# Mutating a minibinder against a Sphingomonas histidine kinase

The target was a histidine kinase from Sphingomonas, possibly a single domain of it.

Target sequence: MGDARAWGFFDSDAPFDEETRARLLAEGIVRATWESAPDGLIEIDSPSWRFYTGQSFDDWKGYGWLTAIHPEDRIATVTQWRNTVQDQQAVDAEYRLKGQDGNYRWMHVHAVPLRDENGKIIKWFGVNIDIHDSKAKGIRP

Starting minibinder: ERERAAFRLAEFFLSKGSLAVLDDDPEILDVFTAEELRFVAKYIEETRGGDPAYRRLVAKMRRVLRERQ

The two are predicted to dock like this:
């Protein structure tokens, strides 16, 4: 797993505006988009997360999203996310996410901080890109 | 803010989802700081100390804390 900065997750402008997010969700390659508080906690709901995972907001807020992560991936994922928040750098991660149908699919997750004019993080944005079919063929995203 | 974050962690460990997570991998407790685990253990003990399952959870957290010393 590479350095989050080395992966170049999105230019600051394009992937996170509302039009781009809506397009990626409509194309079906992005399964969920989400945002978190500066400390990494889920405090704002995501309809796409709920639709994909079947979790209610009460189920997935805070740390509840861990229950949708494949058991084998949970420790690495939550450790990486907590380190990302502490390091204040964009991250690329891979983990298996459980859909409503109970099946796990590999996701590539990109998350970036949004900063105010003083450089203070005001929120994090993230996207989950379904890479399961590519990963099954040995193709890296 | 730190108080808010620690409270959200306690809420997770009181949820049904956390019991499954802990059954799958009890080492997930190693992810959290000693300060976080102390807060959560105290909170669960004060609010759910009469429930044997939560007493066992608190005992696990306290074992992890002792092992870090």
């Amino acid at each position: 797993m590479g350095d989050a900065r080395a992966w170049g997750f999105f230019d600051s402008d394009a992937p996170f505006d509302e039009e781009t997010r809506a397009r990626l969700l409509a194309e079906g390659i992005v399964r969920a988009t989400w945002e978190s508080a500066p400390d990494g906690l889920i405090e704002i709901d995501s309809p796409s997360w709920r639709f994909y995972t079947g979790q209610s907001f009460d189920d997935w807020k805070g740390y509840g999203w861990l229950t949708a992560i494949h058991p084998e991936d949970r420790i690495a994922t939550v450790t990486q996310w907590r380190n990302t928040v502490q390091d204040q750098q964009a991250v690329d991660a891979e983990y298996r996410l459980k859909g409503q149908d109970g099946n796990y699919r590999w996701m590539h997750v990109h998350a970036v901080p949004l900063r105010d004019e003083n450089g203070k993080i005001i929120k994090w944005f993230g996207v989950n890109i379904d890479i399961h079919d590519s990963k099954a063929k040995g193709i890296r995203p | 803010e730190r108080e808010r974050a620690a409270f959200r962690l306690a809420e997770f460990f009181l949820s049904k989802g956390s019991l499954a997570v802990l059954d799958d991998d009890p080492e997930i407790l190693d992810v959290f700081t000693a300060e976080e685990l102390r807060f959560v253990a105290k909170y669960i003990e004060e609010t759910r100390g009469g429930d044997p399952a939560y007493r066992r959870l608190v005992a696990k957290m306290r074992r992890v804390l002792r092992e870090r010393q």

Every structure and outcome below comes from computation, so "better" and "poorer" describe predictions rather than measured affinities.

## E36V

E36V, in the binder's fourth helix, was computed to be strongly unfavorable. Glu36 had formed a salt bridge with the target's Arg82, which valine's small hydrocarbon side chain could not reproduce. The mutant could not be placed reliably on the target.

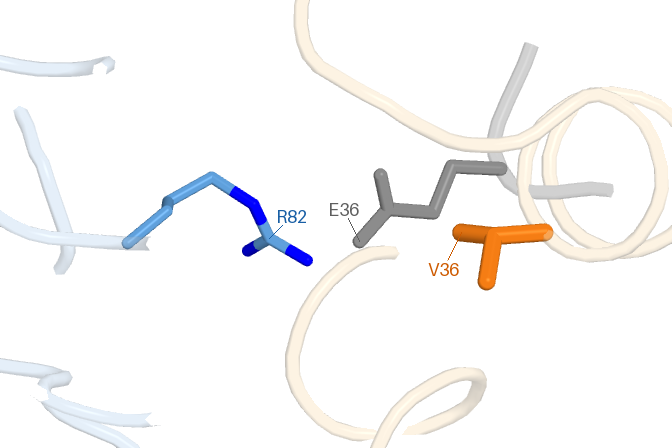
E36V beside the target's Arg82, with the old side chain in gray, the new one in orange and target residues in blue. In every panel, a dashed line is a polar contact in that particular model; the discussion ignores those that don't recur across predictions.

## G17A

G17A left predicted binding about the same. In the second helix, Gly17 had only grazed the target's Thr67, and alanine's methyl group rested against it. The closer contact brought no clear benefit, so glycine stayed.

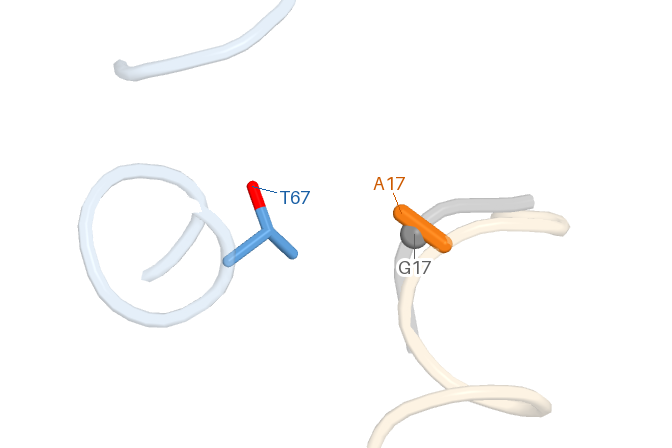
G17A and the target's Thr67.

## L9K

The first-helix mutation L9K was computed to be roughly neutral and was not kept. Leu9 had leaned on the target's Tyr63, whereas lysine sat near the like-charged Arg82. The binder shifted: its Arg4 lost its salt bridges, but its Arg8 paired with the target's Asp39 and its Phe12 reached the target's Leu41. These gains may have offset the losses.

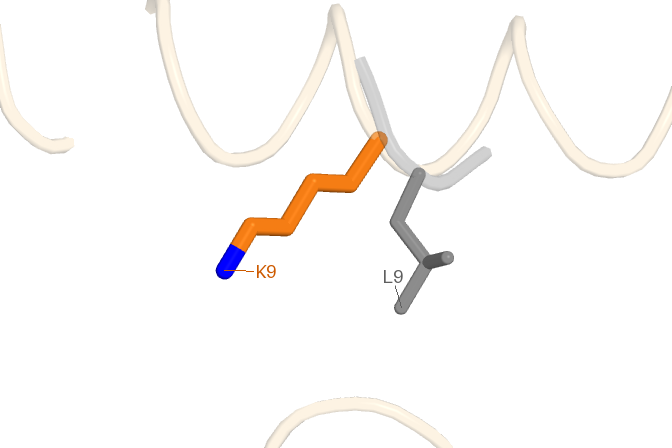
L9K, with the old binder laid onto the new pose and no target residue near enough to draw.

## D25R

D25R was expected to hurt badly. Asp25, in the loop after the second helix, had rested on the target's Ile75, and with arginine there no dependable binding arrangement emerged. A long, positive side chain may have been unwelcome so near the target's Arg74.

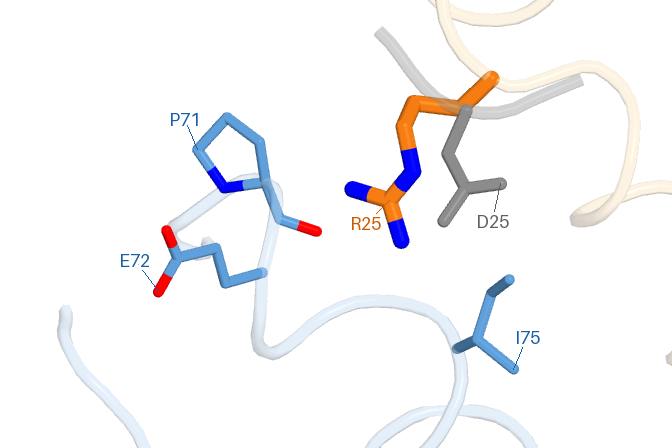
D25R laid onto the earlier design's pose, with the target's Pro71, Glu72 and Ile75.

## V31F

V31F gave a far poorer predicted binder. In the third helix, Val31 had made a compact hydrophobic contact with the target's Val78. The mutant's placement was uncertain, perhaps because an aromatic ring needed more room than this spot offered.

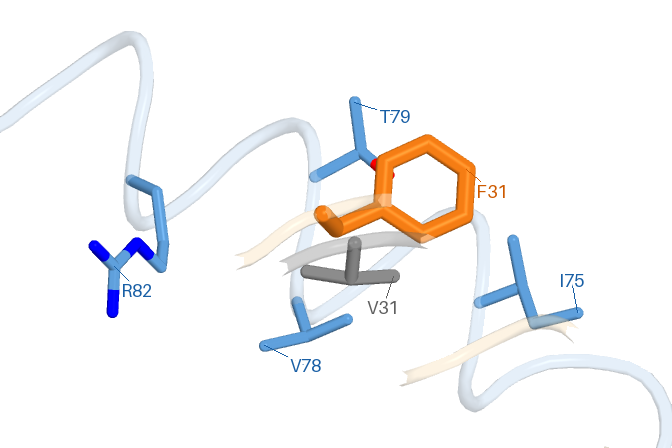
V31F with the target's Ile75, Val78, Thr79 and Arg82.

## R4K and G17P

Together, R4K and G17P were predicted to destabilize the complex. Arg4, in the first helix, had formed salt bridges with the target's Asp39 and Glu43, while lysine kept the charge but held no lasting contact. Pro17 pressed against the target's Thr67, though proline can also strain a helix. Either mutation could have been responsible.

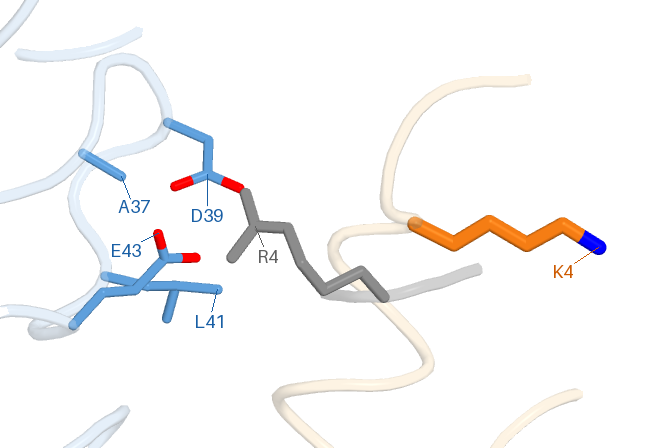
R4K with the target's Ala37, Asp39, Leu41 and Glu43.

## D25Q

D25Q was computed to be favorable and replaced the starting design as the current lead. Where Asp25 had touched the target's Ile75, glutamine lay against Pro71 and hydrogen-bonded to its backbone and to Arg74. A neutral amide can both donate and accept hydrogen bonds, which probably suited this site better than arginine had. The binder also shifted, with its Arg8 taking over the salt bridge to the target's Asp39 from its Arg4.

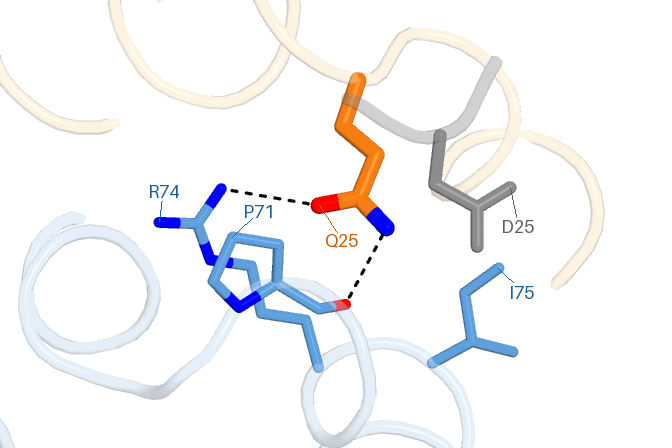
D25Q with the target's Pro71, Arg74 and Ile75.

## I28V

I28V was a poorer predicted binder than the current lead. Ile28, in the third helix, had nestled against the target's Arg74, but valine only brushed Ile75. Being one carbon shorter apparently cost it a snug fit.

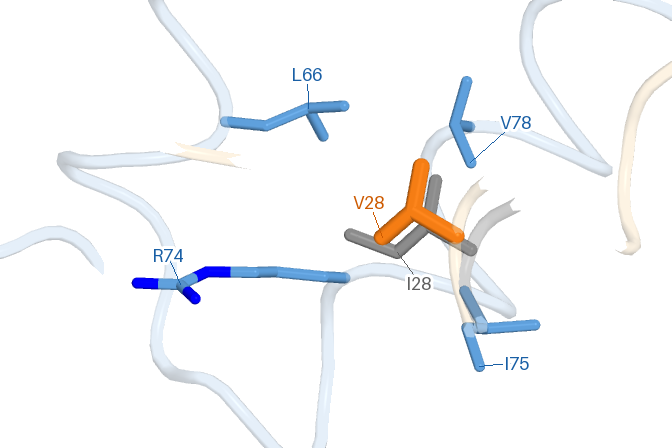
I28V with the target's Leu66, Arg74, Ile75 and Val78.

## I28D

I28D was predicted to destabilize the complex severely. Isoleucine's contact with the target's Arg74 gave way to a model with no trustworthy interface. Although aspartate might seem a natural partner for arginine, both mutants at this position suggested a need for hydrophobic bulk.

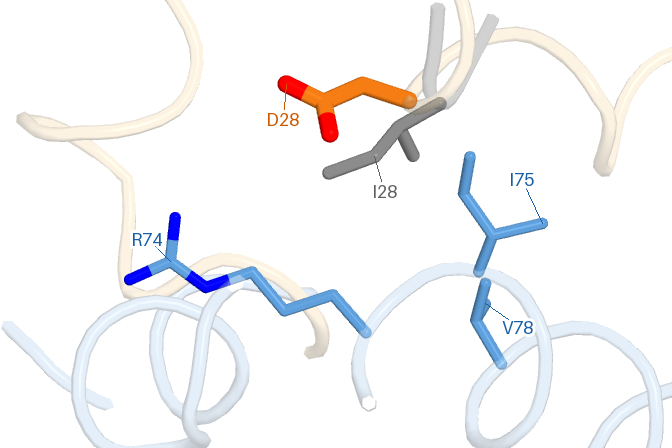
I28D laid onto the earlier design's pose, with the target's Arg74, Ile75 and Val78.

## E36Y

E36Y was expected to hurt a great deal. Tyrosine removed the negative charge that had paired with the target's Arg82, and the binder's position became doubtful. Aromatic rings can stack on arginine, but that seemed no substitute here.

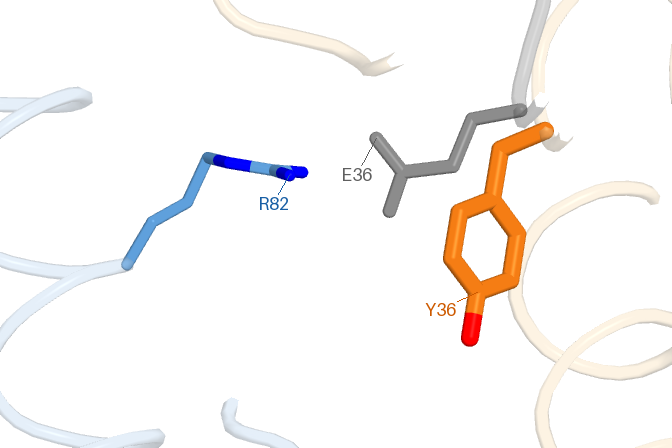
E36Y and the target's Arg82.

## S15A and E67A

The pair S15A and E67A was predicted to stabilize the complex and became the current lead. In the loop after the first helix, Ser15 had skimmed the target's Lys61 and Gly64, while alanine settled against Lys61. Position 67, in the fifth helix, had no persistent target contact before or after.

Elsewhere, the binder's Ser18 gained a hydrogen bond to the backbone of the target's Tyr63, while its Val21 and Gln25 stopped resting on Thr67 and Pro71, respectively. Neither mutation was tried alone, so the credit could not be assigned.

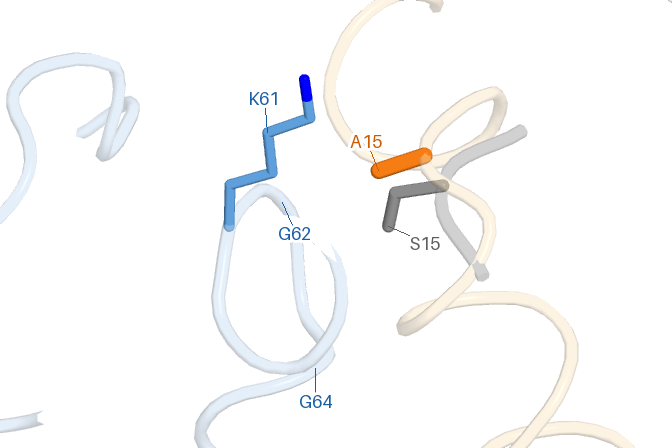
S15A with the target's Lys61, Gly62 and Gly64.

## R8Q and E11M

Combining R8Q and E11M in the first helix produced a much poorer predicted binder, with no convincing placement. Arg8 had lain across the target's Leu41 and formed salt bridges with Asp39 and Glu43, whereas Glu11 had hardly reached Leu41. Losing the positive charge was a plausible cause, but the two mutations were not separated.

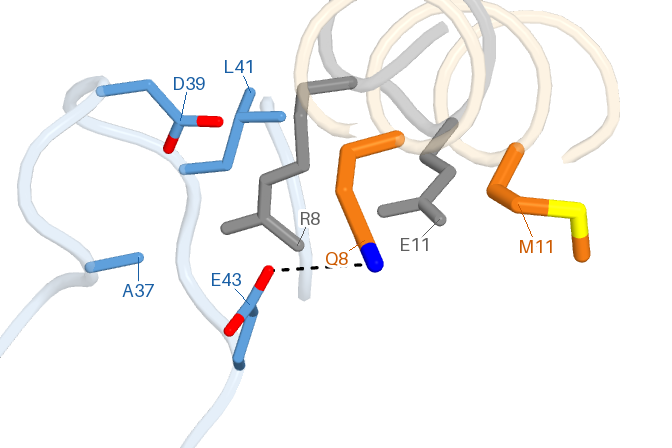
R8Q and E11M with the target's Ala37, Asp39, Leu41 and Glu43.

## F32L and E36Q

F32L with E36Q was computed to be highly unfavorable. Phe32, in the loop after the third helix, had contacted the target's Tyr63 and Arg82, and Glu36 had paired with that same arginine. With both ring and charge gone, the model found no reliable fit. Other Glu36 mutants had fared as badly alone, so this said little about leucine.

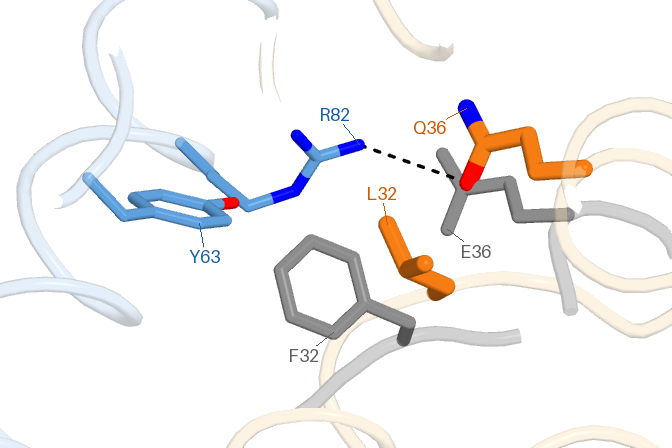
F32L and E36Q with the target's Tyr63 and Arg82.

## V21I

V21I was expected to hurt binding. Val21, in the second helix, had fitted among the target's Tyr63, Leu66 and Arg74. Isoleucine kept Leu66 and Arg74 but traded Tyr63 for Thr67, suggesting that the smaller side chain matched this surface better.

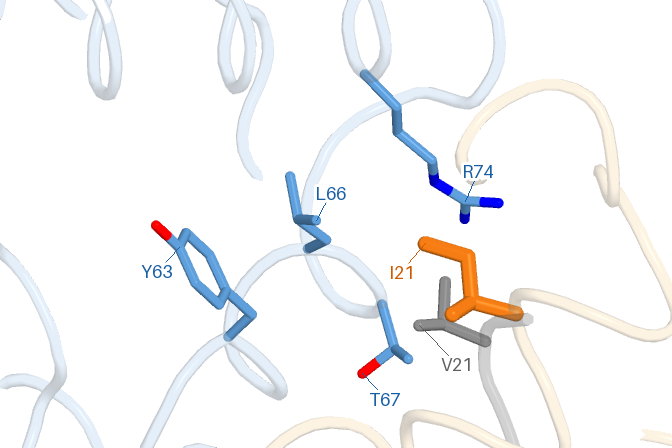
V21I with the target's Tyr63, Leu66, Thr67 and Arg74.

## F13Q

F13Q was predicted to weaken the complex greatly. Phe13, in the first helix, had pressed on the target's Tyr63, which glutamine scarcely touched. The binder's Phe12 also left Tyr63 and picked up the target's Ile42 and Glu43. The ring at position 13 probably helped seat this helix against the tyrosine.

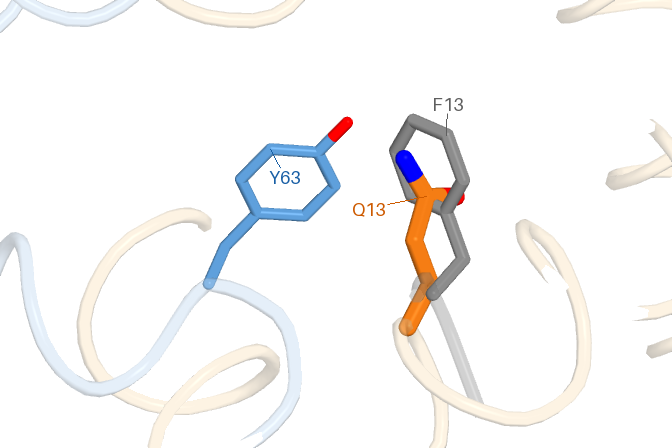
F13Q and the target's Tyr63.

## E36N

E36N was a much poorer predicted binder. Asparagine still hydrogen-bonded to the target's Arg82, but the salt bridge was gone. Along with the valine and tyrosine mutants, this suggested that glutamate's charge, perhaps with its reach, was what mattered.

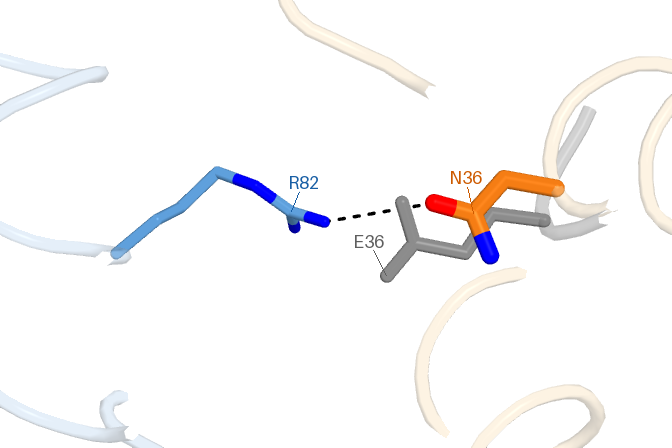
E36N and the target's Arg82.

## F12N

F12N was expected to help and was carried forward as the current lead. In the first helix, Phe12 had touched the target's Gly40, Leu41 and Tyr63. Asparagine kept the latter two and exchanged Gly40 for Gly62. A smaller, polar side chain may have sat more comfortably against these loops, though the contacts did not clearly explain the gain.

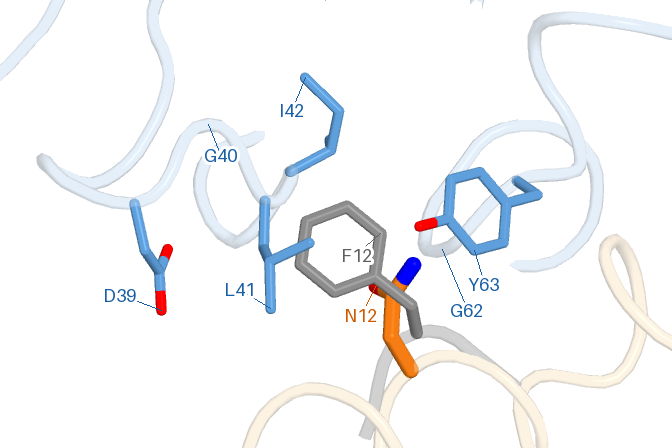
F12N with the target's Asp39, Gly40, Leu41, Ile42, Gly62 and Tyr63.

## T33W

T33W made little predicted difference and was not adopted. At this loop position, threonine and tryptophan alike made only glancing contact with the target's Arg82. The binder's Val31 gained a contact with the target's Thr79, to no clear effect.

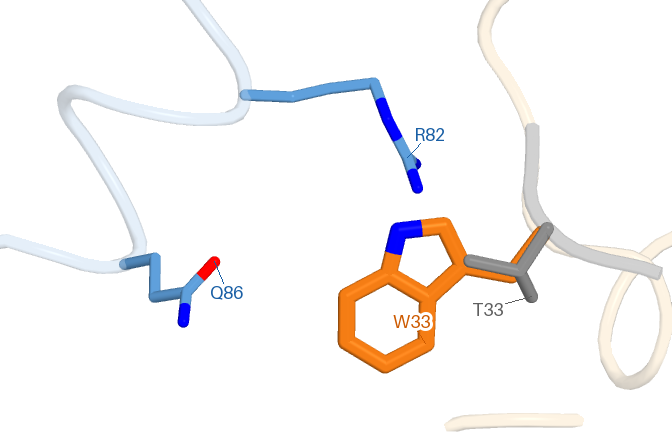
T33W with the target's Arg82 and Gln86.

## The final design

The best design carried F12N, S15A, D25Q and E67A. It was a far better predicted binder than the starting sequence, and its interface was modelled with confidence.

Final sequence: ERERAAFRLAENFLAKGSLAVLDDQPEILDVFTAEELRFVAKYIEETRGGDPAYRRLVAKMRRVLRARQ

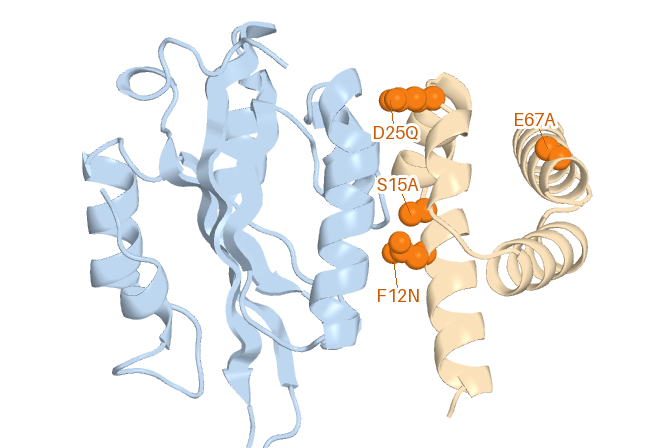
The final complex, with the target in pale blue, the binder in pale orange and side chains that differ from the start as orange spheres.

## What this target wants from a binder

The predictions favored close packing around the target's Tyr63, which met the binder's Leu9, Asn12, Phe13, Ser18, Val21 and Phe32. The ring of Phe13 appeared especially important, while position 12 did better with asparagine and position 9 tolerated lysine. Along the target's Leu66, Arg74 and Val78, they favored hydrophobic side chains of the right size: valine at binder position 21, isoleucine at 28 and valine at 31.

Among polar contacts, the clearest preference was for glutamate at binder position 36, opposite the target's Arg82. Position 25 favored glutamine, hydrogen-bonded to the target's Arg74 and Pro71 backbone. The binder's Arg8 looked worth keeping opposite Asp39 and Glu43, though it was only changed as part of a pair, as were the alanines at 15 and 67. Salt bridges from the binder's Lys16 to the target's Asp59, and from its Asp24 to Arg74, were present but untested.

The predictions argued against neutralizing Glu36, making Phe13 polar, enlarging Val21 or Val31, shrinking or charging Ile28, and placing arginine at position 25.